# Variants of a minibinder against a DUF1353 domain-containing protein

The target is a DUF1353 domain-containing protein from a Sphingomonadaceae bacterium.

Target sequence: MTALLIERGKIRILRPKQRRSDRRLPIRAVIDLIVIEYEHQGVRKRVTIAPGFWFDGISANWYLRFWLYLLGGRSKLEICTALHDLLCQSHIVSKAEADHAFNEIMLALKVWSPIRKVMFDAVSGSATRNNWPQPNLKASNLTAEGWPLFFDQCPIEAITAAG

Starting minibinder: MSEKERDVRRAERKLRRAIRRAEASGAPLSAQDREQLAAVRRYLRGEPAPLANLLPLELSPEMKKVREAVIEYQHAQA

A model of the two together, with the target as the first chain:
Amino acid sequence: MTALLIERGKIRILRPKQRRSDRRLPIRAVIDLIVIEYEHQGVRKRVTIAPGFWFDGISANWYLRFWLYLLGGRSKLEICTALHDLLCQSHIVSKAEADHAFNEIMLALKVWSPIRKVMFDAVSGSATRNNWPQPNLKASNLTAEGWPLFFDQCPIEAITAAG
Amino acid sequence: MSEKERDVRRAERKLRRAIRRAEASGAPLSAQDREQLAAVRRYLRGEPAPLANLLPLELSPEMKKVREAVIEYQHAQA
């Protein structure tokens, strides 16, 4: 096992912006710090997800989302998708590393294996298999001073394993 | 009035309520709490405000509610 949830934090579903032309998924926000460690190719990293990080969660129709959250565990999958979205948006790590970390945290949180495989296959097979093509972040704006410092607040740090 | 404007007003009322509850708790506010609340009040007035000071893990339950309400308010404005 290579991933570990250090700080579980808290995620809240924000009020959806519902218009007929905009049937977007409910937005989720981290409202208490989440800390995750994972290992990729011999390097262990600690990821901090700061309060105010907004993310979509599972990108699927409502029917599929209902069953994935039910069978896979809503709180588990929210944490896992928060990590994956952060890593993909950061452009600090490759998409392959982000997908790997996603699979590893799902294993660590004991997401039911068929659901984990469905989720992993979906991200691995996406049309954006490389790094996200967009350098811009859609994450939190908890800073009135400016947004471009979000990842100063969500460090992705290589660490030395203590053993 | 648009749905966005209605949502912003609702989130603002929630935020102002959270601020009042934090100030009215009866417990002494720490210097950190007072600075954080002052920053949030400046933000509500449209002034420059250092909202990043709301990121620390060590917030009282009341200040965590203020932080949550700020997040909701920012979302409503977006």

Every structure and binding outcome here is computed, and none has been measured.

## 1. Arg10→Lys/Leu57→Tyr

The starting design is our first parent. Its Arg10, in helix 1, sits near the like-charged target Arg15, while loop residue Leu57 has no stable partner. With Arg10→Lys/Leu57→Tyr, the predicted association seems to hold, and the parent stays. The variant cannot be placed reliably, so its contacts are unknown, though lysine would preserve any repulsion.

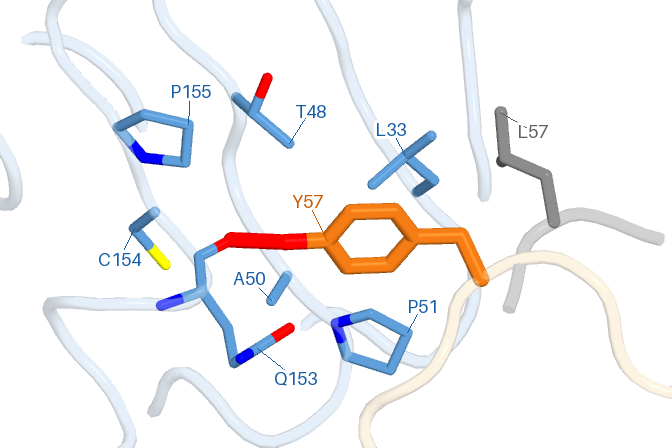
Leu57→Tyr near target Leu33, Ala50 and Pro51, with the old side chain gray, the new one orange and target residues blue. Only one of the repeated predictions is pictured each time, with dashes for its possible hydrogen bonds; a bond that most other predictions lack is treated as absent in the text.

## 2. Glu68→Lys

Binder Glu68, in helix 3, forms a salt bridge with target Arg12 and rests against Ile31. Glu68→Lys is a predicted regression from the parent. No dependable pose emerges, but the reversal probably turns attraction to Arg12 into repulsion.

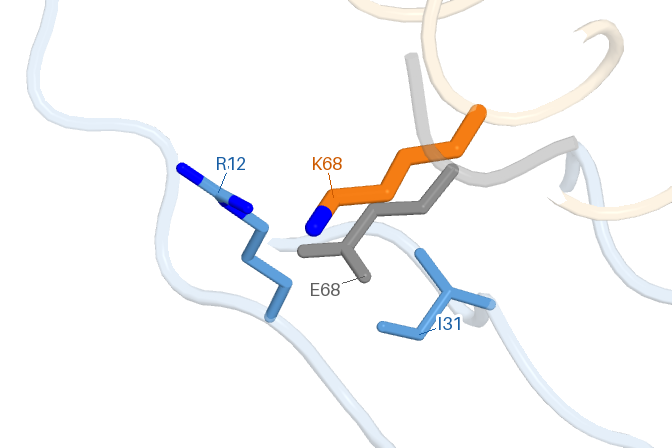
Glu68→Lys with target Arg12 and Ile31.

## 3. Arg10→His

Binder Arg10, close to target Arg15, now becomes a mostly uncharged histidine. The variant is expected to bind about as tightly as the parent, which we keep. Its placement is uncertain, but the result suggests that this pairing of like charges costs little.

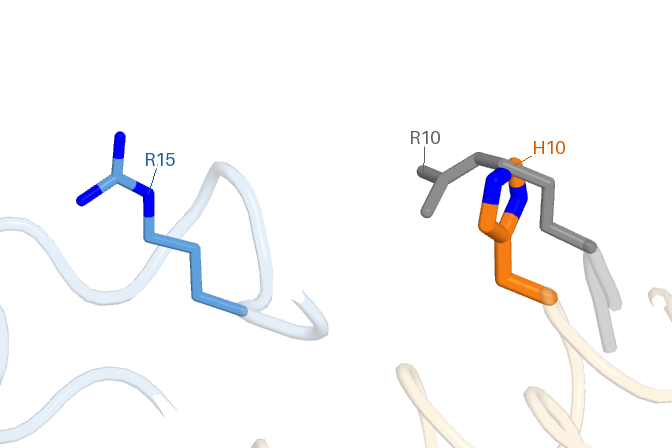
Arg10→His beside target Arg15.

## 4. Leu51→Ile

Leu51, in a binder loop, just grazes target Leu142. Leu51→Ile is computed to be neutral for binding and is not kept. Isoleucine finds no lasting contact, and the binder also loses the Glu72 salt bridge to target Arg12 and the His75 hydrogen bond to the target Arg15 backbone. The contacts don't explain why those losses are tolerated.

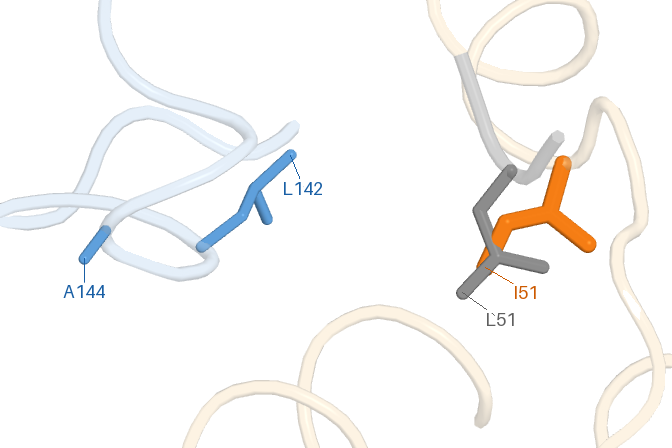
Leu51→Ile with target Leu142 and Ala144.

## 5. Pro48→Glu/Gln77→Ala

Neither binder residue, Pro48 in the loop or Gln77 in helix 3, touches the target consistently. With Pro48→Glu/Gln77→Ala, the modelled association seems to improve, and this becomes the parent.

The new side chains make no stable contacts either. The binder shifts, and its Leu55 stops packing against target Pro51, Leu142 and Gln153. The gain may be conformational, since losing proline frees the backbone and alanine suits a helix, but we cannot credit either swap alone.

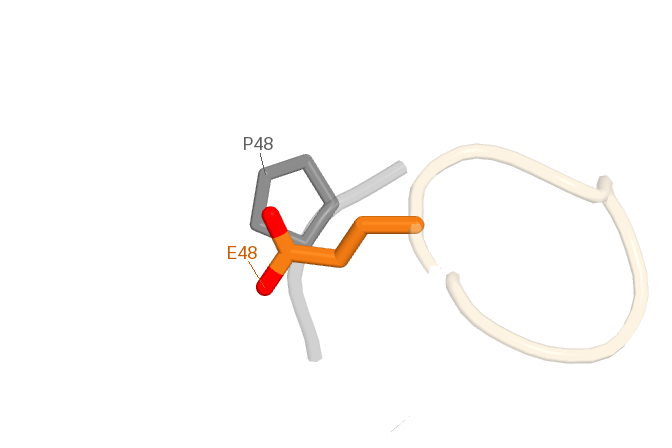
Pro48→Glu, with no target residue near enough to draw.

## 6. Lys65→Leu/Arg67→Asp

In binder helix 3, Lys65 has no regular partner, while Arg67 pairs with target Asp32 and lies against Pro51. Lys65→Leu/Arg67→Asp is a large predicted regression, with no trustworthy pose. An acid facing Asp32 is the likelier cause, although the swaps are not separated.

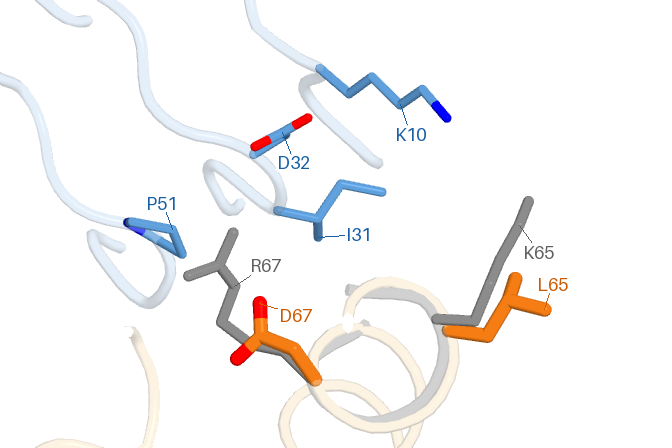
Arg67→Asp/Lys65→Leu laid onto the parent's pose, with target Lys10, Ile31, Asp32 and Pro51.

## 7. Glu72→Asp

Binder Glu72, also in helix 3, makes a salt bridge to target Arg12. The Glu72→Asp variant is predicted to bind less tightly than the parent, and its position is unresolved. Aspartate keeps the charge but is a methylene shorter and less comfortable in a helix, so reach or helix stability may matter.

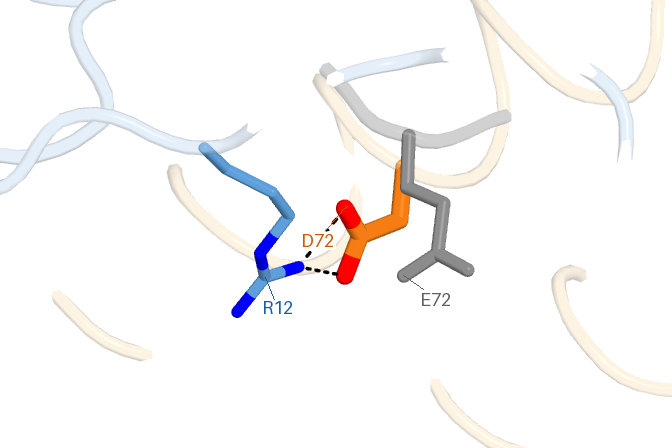
Glu72→Asp beside target Arg12.

## 8. Lys64→His/Glu68→Trp

In this parent's helix 3, Lys64 pairs with target Asp32, while Glu68 pairs with target Lys10 and contacts Ile31. Lys64→His/Glu68→Trp is computed to be strongly unfavorable for binding. There is no reliable pose to inspect. Replacing both charged side chains with rings presumably forfeits their salt bridges, but we cannot divide the cost between them.

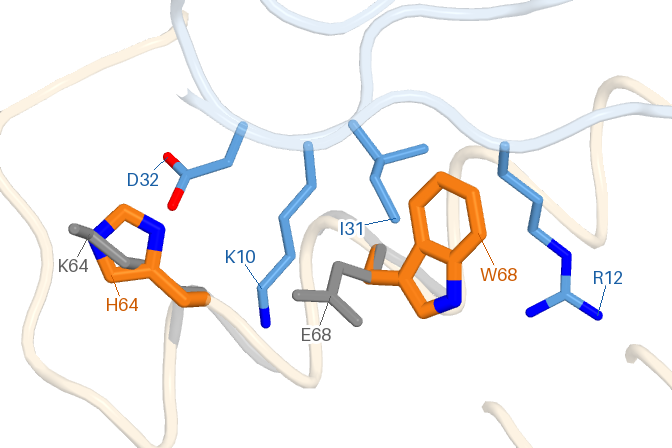
Lys64→His/Glu68→Trp laid onto the parent's pose, with target Lys10, Arg12, Ile31 and Asp32.

## 9. Ala52→Glu

Ala52, in the binder loop, brushes target Leu142, Gly146 and Leu149. With Ala52→Glu, the predicted association seems to deteriorate, and the binder has no well-defined placement. A larger, charged side chain probably sits poorly against this nonpolar patch.

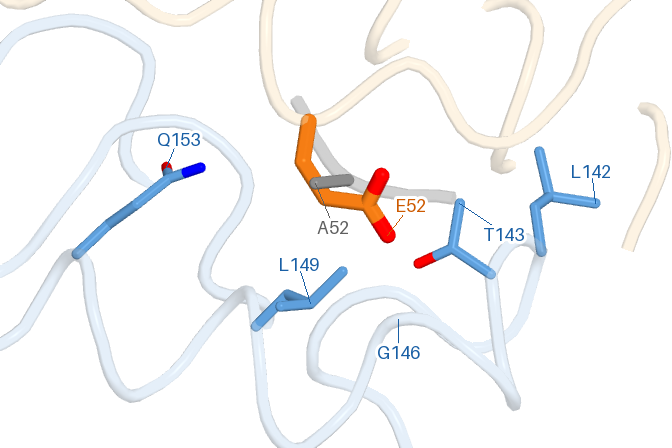
Ala52→Glu near target Leu142, Gly146 and Leu149.

## 10. His75→Gln

Late in helix 3, binder His75 leans on target Leu14 and Trp54 and hydrogen-bonds to the Arg15 backbone. His75→Gln is a steep predicted regression, leaving the pose in doubt. Glutamine can still make hydrogen bonds, so the flat ring is probably what is missed.

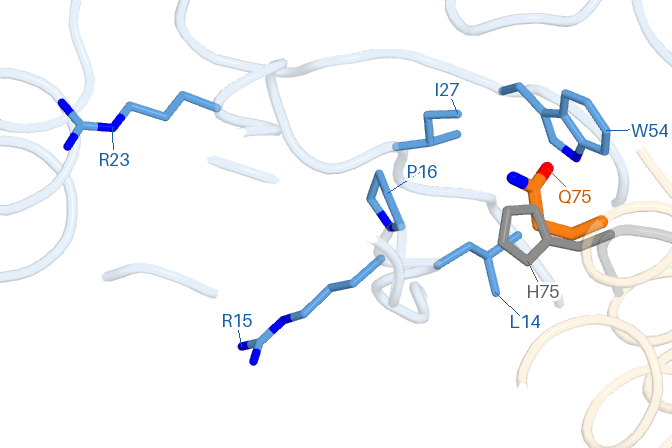
His75→Gln with target Leu14, Arg15 and Trp54.

## 11. Ala49→Val

Ala49 sits in the binder loop without a consistent target contact. The Ala49→Val variant is expected to bind much more tightly than the parent, and replaces it.

Valine has no steady partner either, but the binder settles differently. Its Leu51 now nestles against target Leu142 and Phe150, and its Arg67 gains a hydrogen bond to the target Ile31 backbone. Binder Arg10 leaves the vicinity of target Arg15, and His75 gives up its hydrogen bond there. The β-branched valine may restrict the loop to a shape that presents Leu51 better.

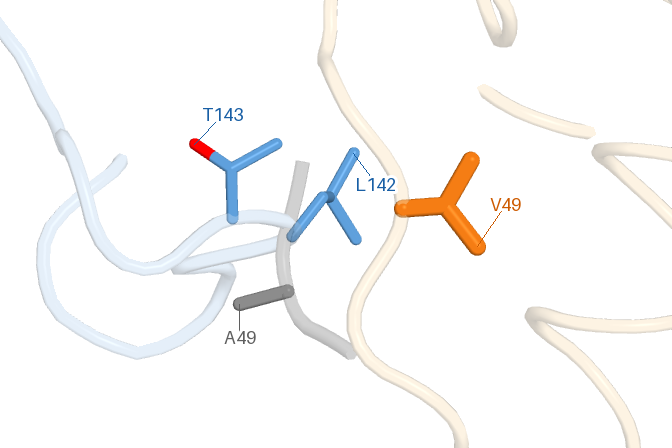
Ala49→Val near target Leu142 and Thr143, with the old binder laid onto the new pose.

## 12. Lys64→Tyr

Binder Lys64 lies along target Asp32 and forms a salt bridge with it. Lys64→Tyr is predicted to be strongly unfavorable for binding.

Tyrosine hydrogen-bonds to target Lys10 and contacts both it and Ile31. As the pose moves, binder Arg67 gains packing against target Ile31 but loses its own bridge to Asp32, and binder Ile71 trades target Pro51 for Leu14. The new contacts apparently cannot make up for abandoning Asp32.

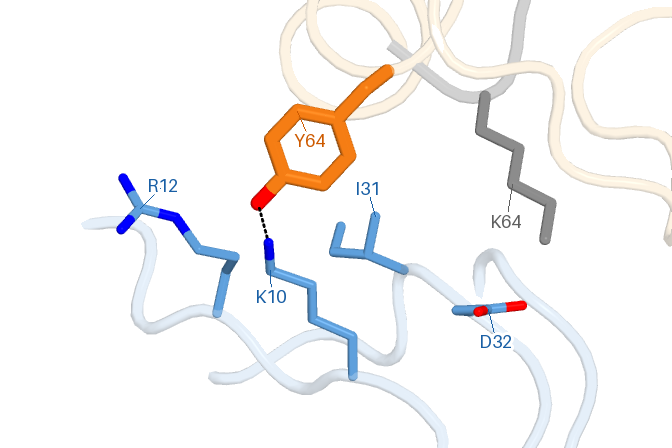
Lys64→Tyr with target Lys10, Arg12, Ile31 and Asp32.

## 13. Leu55→Glu

Leu55, in the binder loop, only skims target Pro51, Gly52 and Gln153. With Leu55→Glu, the modelled association seems to deteriorate sharply, and no credible pose remains. Such light contacts hardly explain the drop. Burying a charge may be costly, or the leucine may support the loop itself.

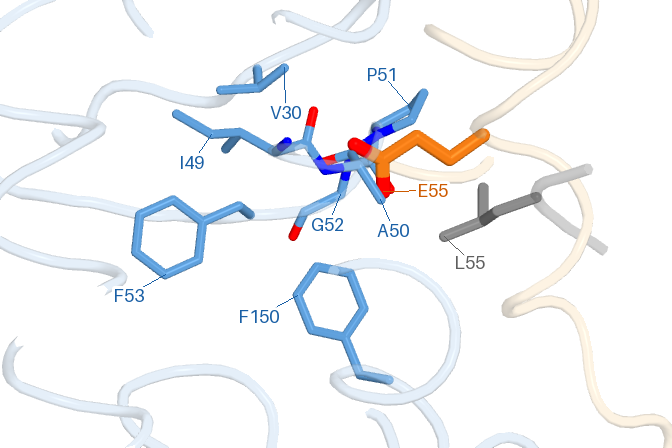
Leu55→Glu laid onto the parent's pose, near target Pro51, Gly52 and Phe150.

## 14. Leu55→Ser

The same binder leucine, at the edge of target Pro51, Gly52 and Gln153, now becomes a small, uncharged serine. This is a major predicted regression, again without a settled pose. Charge alone therefore cannot account for both results, and the shared loss of hydrophobic bulk is the better explanation.

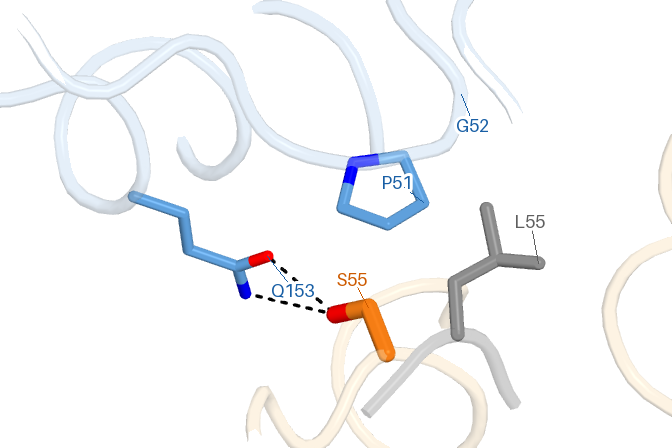
Leu55→Ser with target Pro51, Gly52 and Gln153.

## 15. Arg67→Leu/Ala78→Leu

Binder Arg67 pairs with target Asp32, hydrogen-bonds to the Ile31 backbone and contacts Pro51. The binder's C-terminal Ala78 rests on target Trp54. The Arg67→Leu/Ala78→Leu variant is computed to bind far less tightly than the parent and cannot be positioned with confidence. Leucine can make neither of the arginine's polar interactions, though crowding at Trp54 could also contribute.

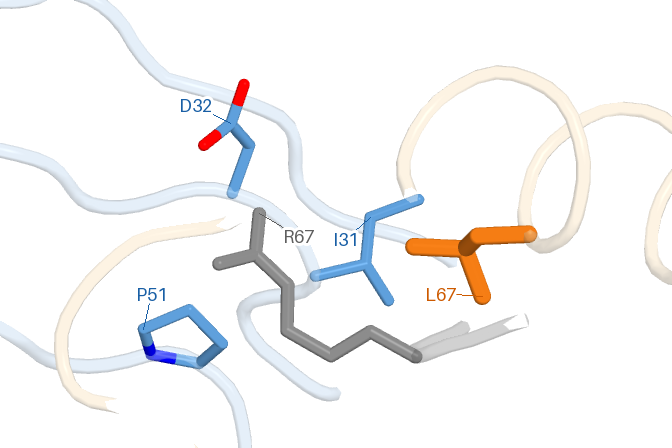
Arg67→Leu laid onto the parent's pose, with target Ile31, Asp32 and Pro51.

## 16. His75→Phe

Binder His75 now sits against Leu14, Ile27 and Trp54, all on target strands. His75→Phe is predicted to be favorable for binding and gives us a new parent.

The pose adjusts, and phenylalanine contacts the same residues. The previous parent had already lost the histidine's backbone hydrogen bond, so a greasier ring probably fits at little cost. That agrees with the glutamine result: the site seems to prefer a ring to a flexible polar group.

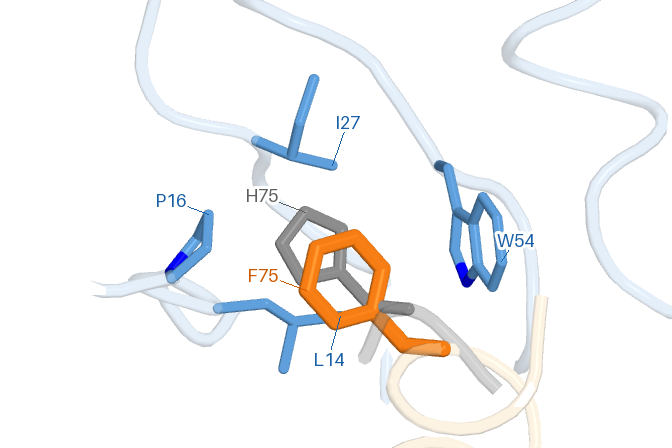
His75→Phe with target Leu14, Ile27 and Trp54.

## 17. Leu57→Asp/Glu58→Lys

In the binder loop, Leu57 now covers target Ala50 and Pro51, while Glu58 has no fixed partner. With Leu57→Asp/Glu58→Lys, the predicted association seems to deteriorate.

Asp57 touches target Leu33 instead, Lys58 finds no lasting contact, and binder Glu72 loses its salt bridge to target Arg12. Losing that bridge and the nonpolar cover is a plausible cause, but neither swap is isolated.

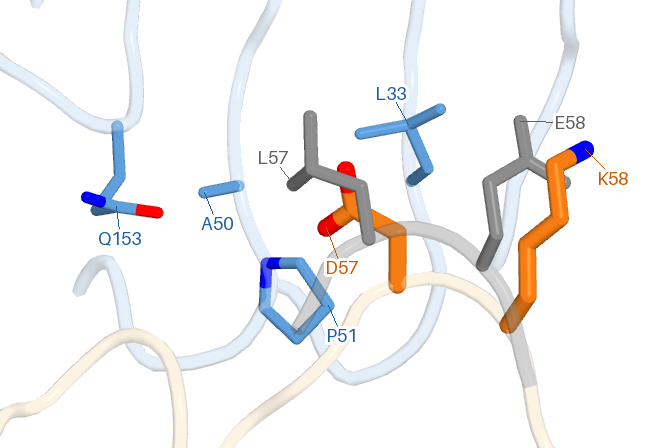
Leu57→Asp/Glu58→Lys with target Leu33, Ala50, Pro51 and Gln153.

## What the target wants from a binder

The best design is the parent from variant 16, carrying Pro48→Glu/Ala49→Val/His75→Phe/Gln77→Ala. It has a confidently modelled interface and is predicted to bind far better than the start.

Final minibinder: MSEKERDVRRAERKLRRAIRRAEASGAPLSAQDREQLAAVRRYLRGEEVPLANLLPLELSPEMKKVREAVIEYQFAAA

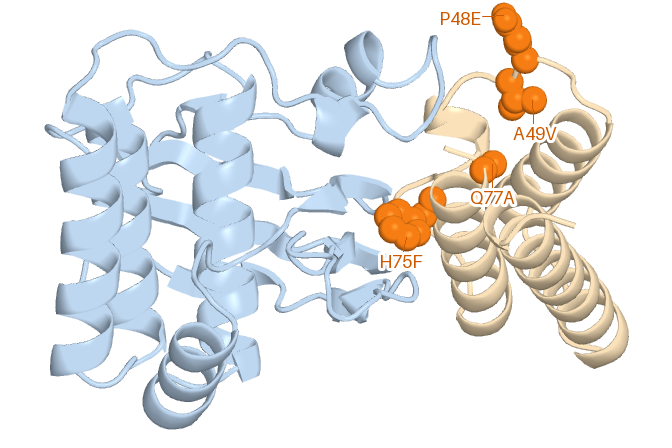
The final complex, with the target pale blue, the binder pale orange and side chains that differ from the start as orange spheres.

The predictions favor a helix 3 that complements the target's charges. Binder Lys64 and Arg67 supply long, basic side chains to target Asp32, with Arg67 also reaching the Ile31 backbone. Binder Glu68 and Glu72 supply acids to target Arg12. The nonpolar part of this face wants an aromatic ring at binder position 75, preferably phenylalanine, against target Leu14, Ile27 and Trp54. Binder Ile71, never varied, covers target Ile31, Pro51 and Gly52, while binder Ala78 meets target Trp54.

In the binder loop, the predictions favor hydrophobic side chains: Leu51 against target Leu142 and Phe150, and Leu57 over target Ala50 and Pro51. Val49 and Leu55 seem to matter indirectly, perhaps by shaping that loop. Binder Glu48 is retained despite lying near target Glu145, and its individual value is unknown.

The predictions argue against reversing or removing the charges on helix 3's interface, shortening Glu72, putting an acid at position 52, or placing polar residues at 55 or glutamine at 75.